Student: The target is a BppU N-terminal domain-containing protein from Sphingobium jiangsuense, possibly just one domain of it. The binder is a nanobody, and both chains are numbered sequentially.

Target: MRTERMDIRVYRNADYCEDWQLNDNIGAPIDLTGCTLDLKIRANAGQGSIVAAATIDLHDPENGIFTVTIDGASLSSVAGAGEIIRLAYDLRVTYPDGIQAIPVAGHIILTPGVTY

Starting binder: QVQLQESGGGVVGPGGSLRLACAFSGRTAKNMVLAWFRQTPGEERDFVAAISSSGLMISYGDFVEGRFTITRDNAKNTVNLQMNFLKPEDTADYYCAAGRRIVVGGGPDYWGQGTQVTVSS

The predicted pose of the binder on its target:
């Protein structure tokens, strides 16, 4: 499975909540039945403490469809509240046999909000 | 049914700018993720940008490097891609696309006809 690069904009004063679908290299939906999905956010890839983790609801595993939720509040401890901050993330899929893949990686673009 | 029609492609020199527009129609298009993809001959389509129905969730392909901006106007039924600092490697057919989800691998359910962007010296 090839790793795609995708950045996600998240506002500090709002939640990110969107359905995702994973397809294989030929464009067919991946059957995620029995898989575990993790999305973790760190200041830098491979270093430091976990800043936050997404909540993933694998509500349609046979079609590779799940909801990714990132609470803006879970990122409240990130310094630089008046600035745009780039945080590293990836999505890891663990298959029933224990094999792990990273279908997508990139940055969370943490953006200051206006309404408090 | 969702229909998508691109416009605004053309020829520009390196470092130049172009603004692509996509007119969309259909009752459900306002509720969809709208996206831009690009394709060079003999290659797979590359993700350029996506914007959620609310406009609050925006994603870009890594190669964009802050040079492109996606916007949508549901009142005018358009999605736009402002492309700045264009490079020869940005030469491609650009497609407007729509779907209900963020898709990793493959592509959205609905596609436009494409508009050619050529960046040449």
């Amino acid at each position: 499975m090839r790793t795609e690069r995708m950045d996600i904009r998240v506002y500090r004063n709002a939640d990110y909540c969107e359905d995702w679908q994973l397809n294989d290299n030929i464009g067919a939906p991946i059957d995620l039945t029995g898989c575990t999905l993790d999305l973790k956010i760190r200041a830098n890839a491979g270093q430091g403490s976990i800043v936050a983790a997404a909540t993933i609801d694998l509500h349609d595993p046979e079609n590779g469809i799940f909801t990714v939720t990132i609470d803006g509040a879970s990122l409240s401890s990130v310094a630089g509240a008046g600035e745009i901050i780039r945080l590293a993330y990836d999505l890891r899929v663990t298959y029933p046999d224990g094999i792990q893949a990273i279908p997508v990686a990139g940055h969370i673009i943490l953006t200051p909000g206006v309404t408090y | 049914q969702v229909q998508l029609q691109e416009s605004g492609g053309g020829v520009v020199g390196p470092g130049g700018s172009l603004r692509l527009a996509c007119a969309f129609s259909g009752r459900t298009a306002k509720n969809m993720v709208l996206a831009w993809f690009r394709q060079t001959p003999g290659e797979e389509r590359d993700f350029v940008a996506a914007i959620s129905s609310s406009g609050l969730m925006i994603s870009y392909g890594d190669f964009v490097e802050g040079r492109f901006t996606i916007t949508r106007d549901n009142a005018k039924n358009t999605v736009n891609l402002q492309m700045n600092f264009l490079k020869p490697e940005d030469t491609a057919d650009y497609y407007c696309a729509a779907g209900r989800r963020i898709v990793v691998g493959g592509g959205p359910d609905y596609w436009g006809q494409g508009t050619q962007v050529t960046v040449s010296s």

Where do they meet?

Tutor: Mainly along the target's strands at E4 to R9 and D15 to N23, which face the binder's CDR2 and CDR3 loops. Every structure and outcome here comes from prediction, with no binding measured. Each mutant is compared with the reference, the best design so far.

Student: In CDR2, S59 rests against target M6. What does S59R do?

Tutor: Predicted affinity decreases, and no reliable pose emerges. Arginine may be too long for this spot.

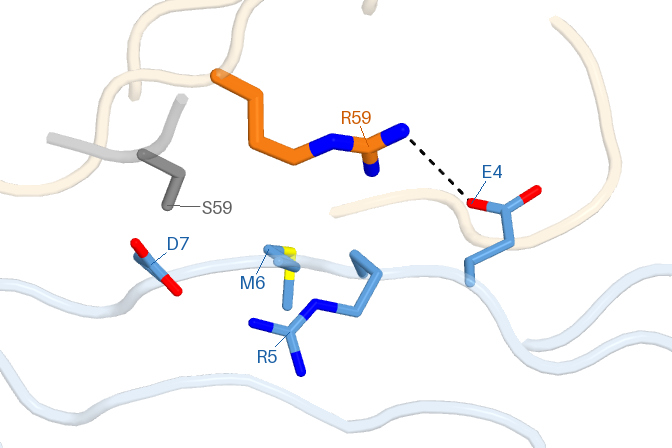
S59R near target E4, R5, M6 and D7, with the old side chain gray, the new one orange and target residues blue. Throughout, dashed lines are the polar contacts of just the one model drawn; some don't hold up in repeat predictions, and the text doesn't count them.

Student: What about R101Y with G107N in CDR3? R101 lies against target D19 and I65, while G107 grazes target N23.

Tutor: Predicted affinity increases, and both edits enter the reference. Y101 adds target Q21 to its partners, while N107 makes no lasting contact. Binder G105 loses its hydrogen bond to N23, but the framework gains contacts: E44 forms a salt bridge with target R2, F47 meets M6, and Y60 pairs backbones with D7. The ring may suit this surface, though neither edit is isolated.

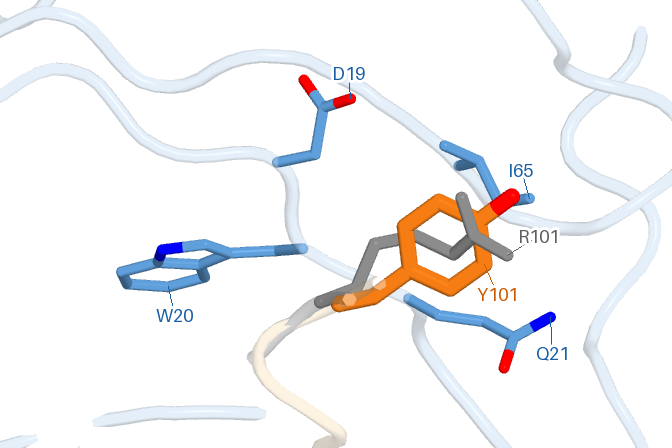
R101Y beside target D19, W20, Q21 and I65.

Student: Binder M57 now touches target Y16 and C17. How does M57V fare?

Tutor: Predicted binding is sharply reduced. Valine keeps only Y16, probably lacking methionine's flexible reach.

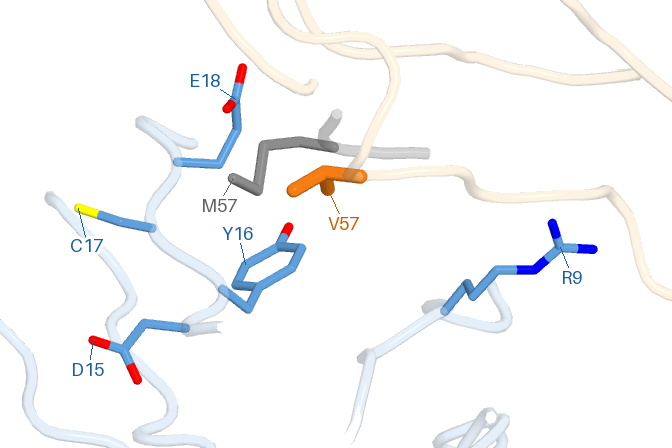
M57V with target R9 and D15 through E18.

Student: And I102P? I102 packs against target M6, E18 and W20, and its backbone hydrogen-bonds to D19 and Q21.

Tutor: Predicted affinity is far lower. Proline only skims the strand, and the pose moves. Binder L56 replaces I58 at target R9, and the E44 and F47 contacts disappear. Proline has no backbone NH to donate, which likely disrupts the strand pairing.

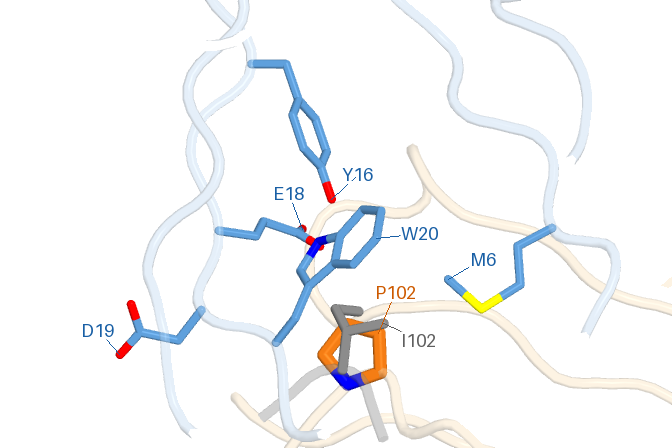
I102P among target M6, Y16, E18, D19 and W20.

Student: Binder V104 touches target E4 and L22, with backbone bonds to Q21 and N23. What happens with V104I?

Tutor: It is predicted to be helpful and joins the reference. Isoleucine keeps those contacts and adds M6, W20 and the target's own V104. The extra carbon seems to fill a hydrophobic hollow.

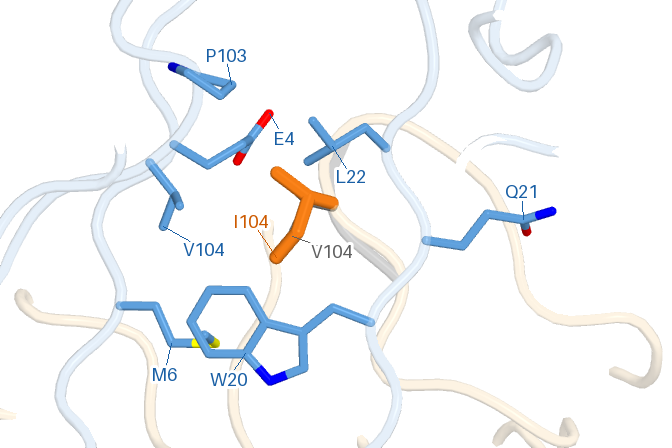
V104I with target E4, M6, W20, Q21, L22, P103 and V104.

Student: Binder G106 just brushes target N23 and G27. What about G106H?

Tutor: Predicted affinity drops steeply, with no dependable pose. The loop may need glycine's small size or backbone freedom.

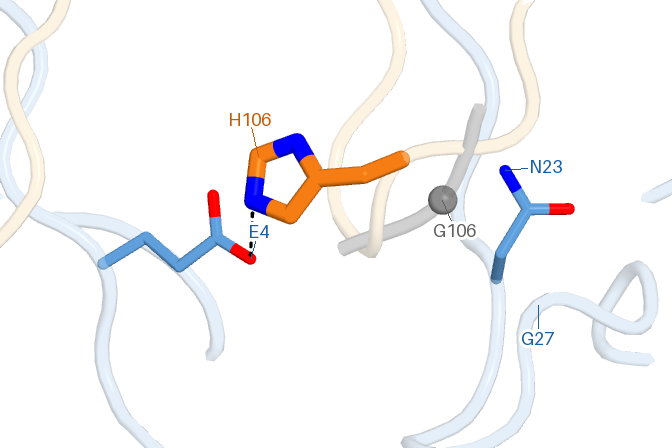
G106H near target E4, N23 and G27.

Student: In CDR1, V33 has only a glancing contact with target E18. How about V33F?

Tutor: Predicted binding is reduced. Phenylalanine finds no stable partner, binder D62 loses its backbone pairing with target R5, and I102 leaves E18. Perhaps the ring nudges neighbouring loops.

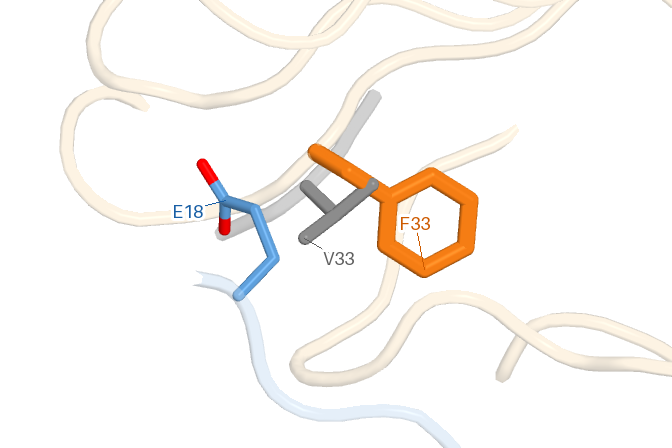
V33F and target E18.

Student: Binder I58 pairs backbones with target R9. What does I58D change?

Tutor: Predicted affinity is higher, so D58 is carried forward. The backbone bond stays, and aspartate adds packing and a salt bridge with R9. Opposite charges are the likely explanation.

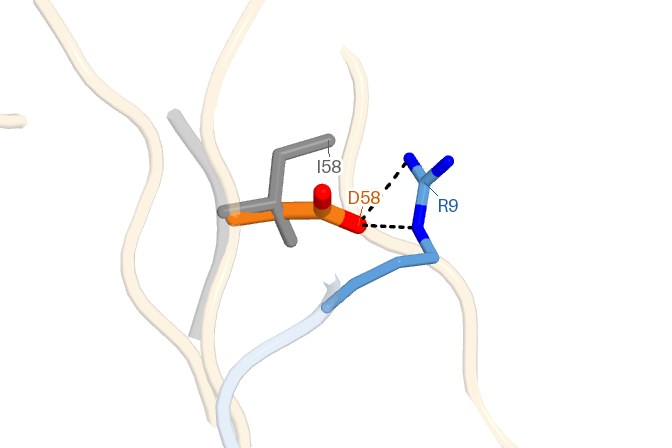
I58D beside target R9.

Student: With D58 in place, M57 still touches target Y16 and C17. How does M57V do here?

Tutor: It is predicted to be very harmful. The pose shifts and valine has no steady partner. Binder D58 loses packing and backbone pairing with target R9, and I104 loses a bond to N23. Methionine may help hold the whole binder in position.

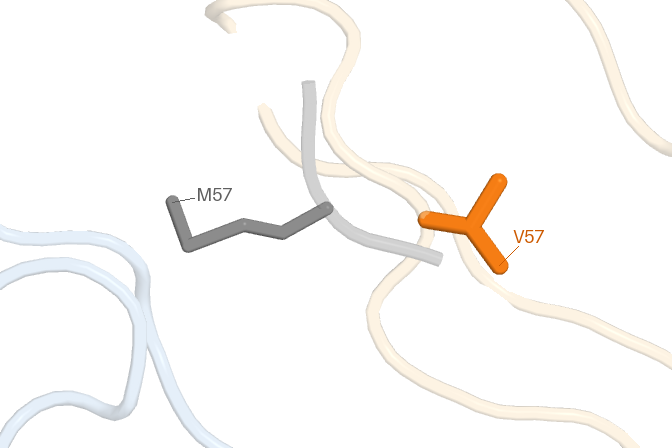
M57V, with the old binder laid onto the new pose and no target residue close enough to draw.

Student: And D58T? D58 has packing, a backbone bond and a salt bridge with target R9.

Tutor: Predicted affinity decreases greatly. Only the backbone bond survives. As neither isoleucine nor threonine matches aspartate, negative charge appears to matter more than polarity alone.

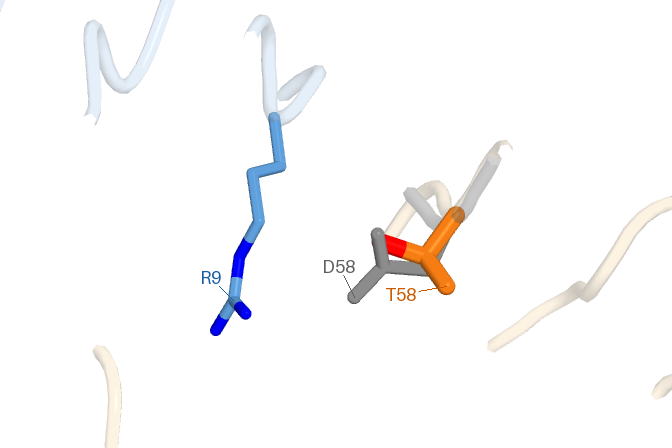
D58T beside target R9.

Student: Suppose M57V and G106H come together. M57 contacts target Y16 and C17, and G106 grazes N23 and G27.

Tutor: Predicted binding is much reduced. H106 hydrogen-bonds to target E4, but V57 reaches only Y16. Binder D58 stops packing against R9, and D62 loses packing and backbone pairing with R5. Both edits probably contribute, since each is predicted to be harmful alone.

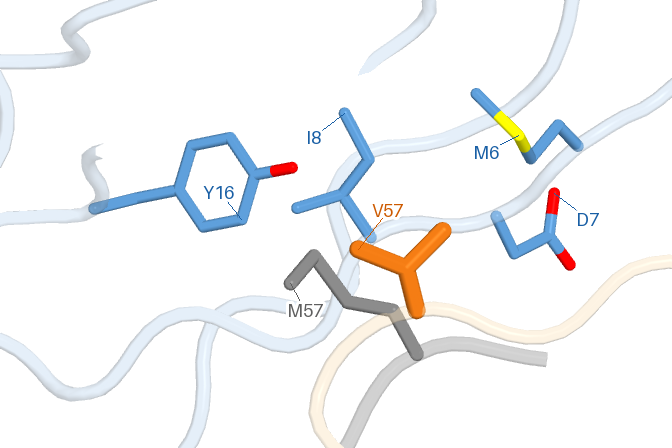
M57V with target M6, D7, I8 and Y16, the old binder laid onto the new pose.

Student: What about G106H alone on this reference, where glycine still lightly touches target N23 and G27?

Tutor: Predicted affinity is much lower. H106 makes a backbone hydrogen bond to target N23, binder N107 engages G27, and Y101 reaches W20. Meanwhile I104 loses a bond to N23, and D58 its packing against R9. The contacts alone don't explain so large a drop, though loop strain might.

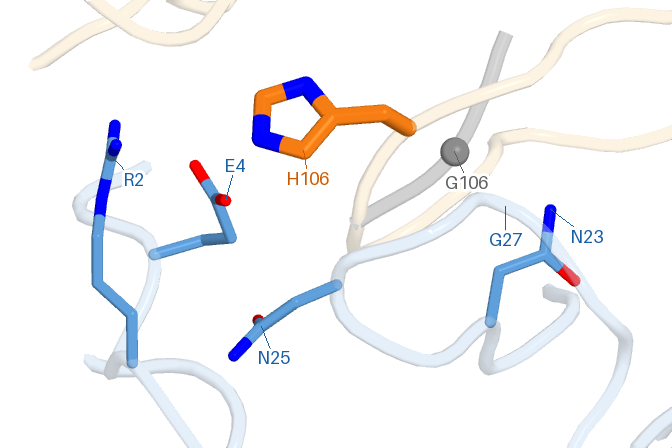
G106H with target R2, E4, N23, N25 and G27.

Student: And D58T with G106H, replacing the salt-bridge partner of target R9 and the glycine beside N23 and G27?

Tutor: The pair is predicted to be strongly harmful. The binder repositions: T58 pairs backbones with target D7, L56 takes over R9, S52 bonds to E18, and H106 to E4. Binder M57 leaves Y16 and C17, and F47 leaves M6. CDR2 seems to slip along the strand, and the new bonds don't compensate.

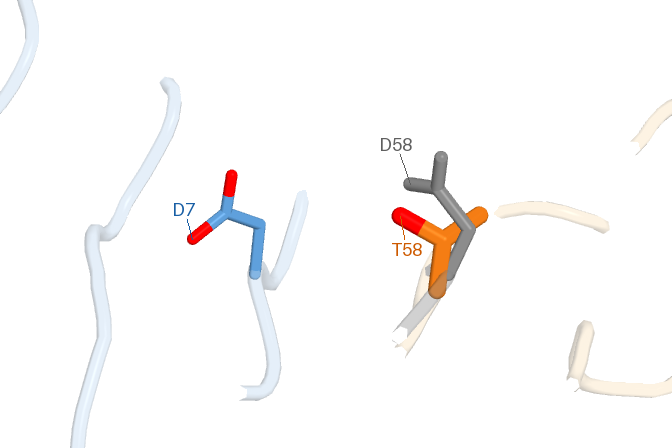
D58T and target D7, with the old binder laid onto the new pose.

Student: Binder S52 hardly contacts target E18, while Y101 lies against D19, Q21 and I65. What do S52R and Y101T do together?

Tutor: Predicted affinity falls a long way, and the pose is uncertain. Arginine could crowd the interface, or threonine could cover too little surface, but the two effects can't be separated.

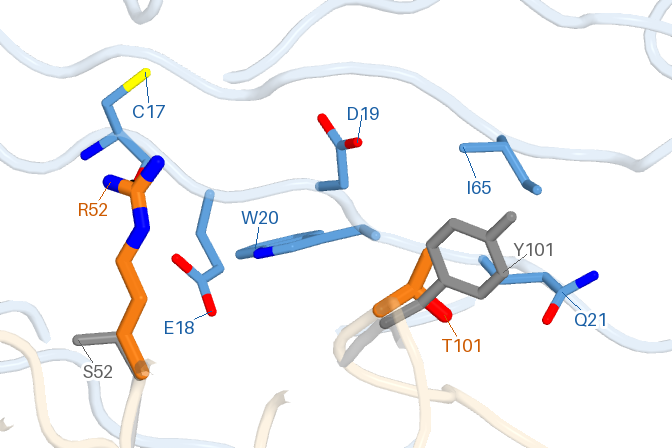
Y101T and S52R with target C17 through Q21 and I65.

Student: How about M57V with V103Q? M57 sits against target Y16 and C17, and V103 skims Q21 and N23.

Tutor: Predicted binding is greatly reduced, without a trustworthy pose. M57V could account for that, given how it behaves alone.

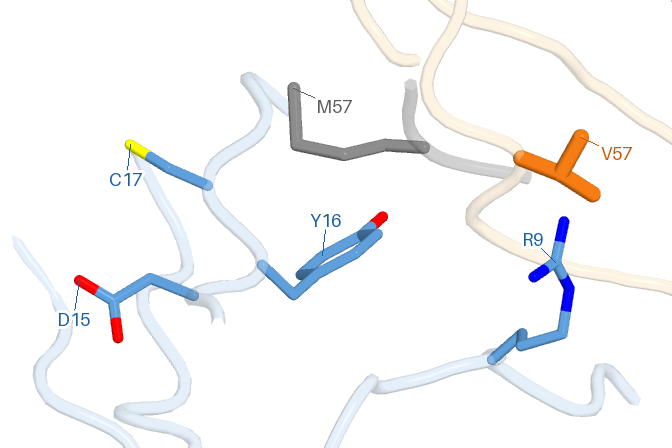
M57V with target R9, D15, Y16 and C17, the variant laid onto the earlier design's pose.

Student: Then what does V103Q do by itself, replacing that light contact with target Q21 and N23?

Tutor: Predicted binding is essentially unchanged, and the reference keeps valine. Glutamine hydrogen-bonds to both residues, perhaps only replacing bonds to water. This points to M57V as the main problem in the pair.

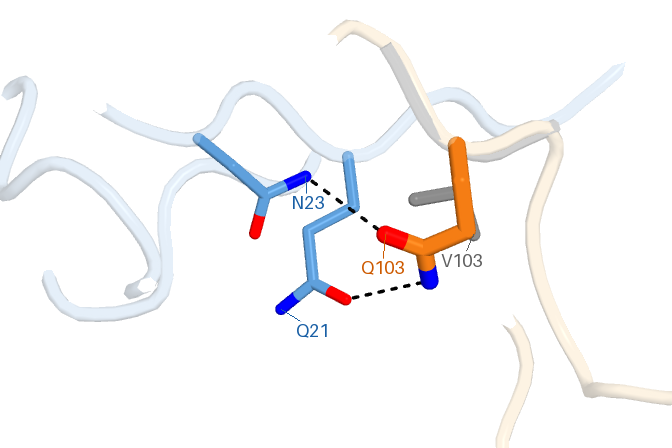
V103Q beside target Q21 and N23.

Student: And Y101E, where tyrosine covers target D19, Q21 and I65?

Tutor: Predicted affinity is lower. Glutamate keeps those partners and adds target W20, while binder I104 loses W20. A negative charge next to D19 is plausibly unfavorable.

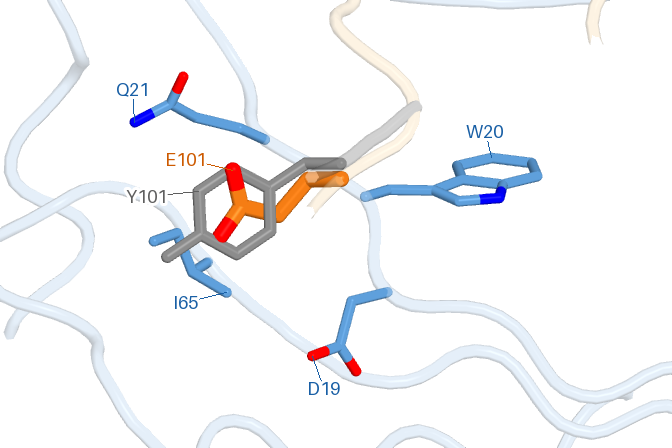
Y101E with target D19, W20, Q21 and I65.

Student: Which design is best overall?

Tutor: The one carrying I58D, R101Y, V104I and G107N. Its predicted affinity is far higher than the starting binder's, and its modelled interface is confident.

Best design: QVQLQESGGGVVGPGGSLRLACAFSGRTAKNMVLAWFRQTPGEERDFVAAISSSGLMDSYGDFVEGRFTITRDNAKNTVNLQMNFLKPEDTADYYCAAGRYIVIGGNPDYWGQGTQVTVSS

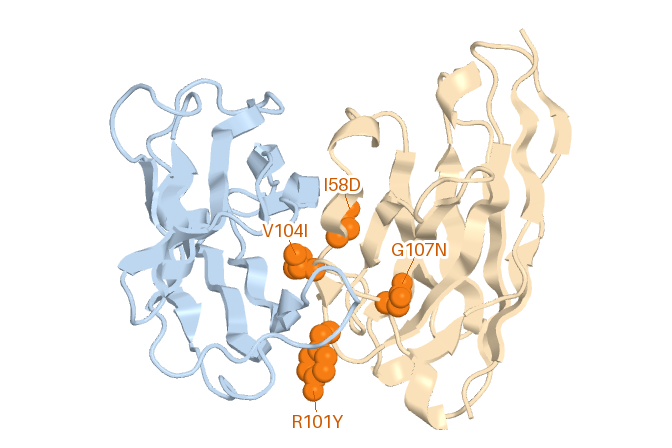
The whole final complex, with the target pale blue, the binder pale orange and side chains that differ from the start as orange spheres.

Student: So what does this target want from a binder?

Tutor: The predictions favor backbone pairing along two stretches: binder D58, Y60 and D62 with target R9, D7 and R5, and binder I102 and I104 with target D19, Q21 and N23.

Among side chains, they favor isoleucines at binder 102 and 104 against target M6 and W20, and a long, flexible methionine at 57 against Y16 and C17. Acidic residues suit the target's arginines, with D58 meeting R9, D62 meeting R5 and E44 meeting R2. Tyrosine at binder 101 is preferred to glutamate, while 103 accepts valine or glutamine.

They argue against proline at binder 102, valine at 57, losing the charge at 58, and bulky replacements for V33, S59 or G106. An extra hydrogen bond counts for little in these predictions if the existing contacts are disturbed.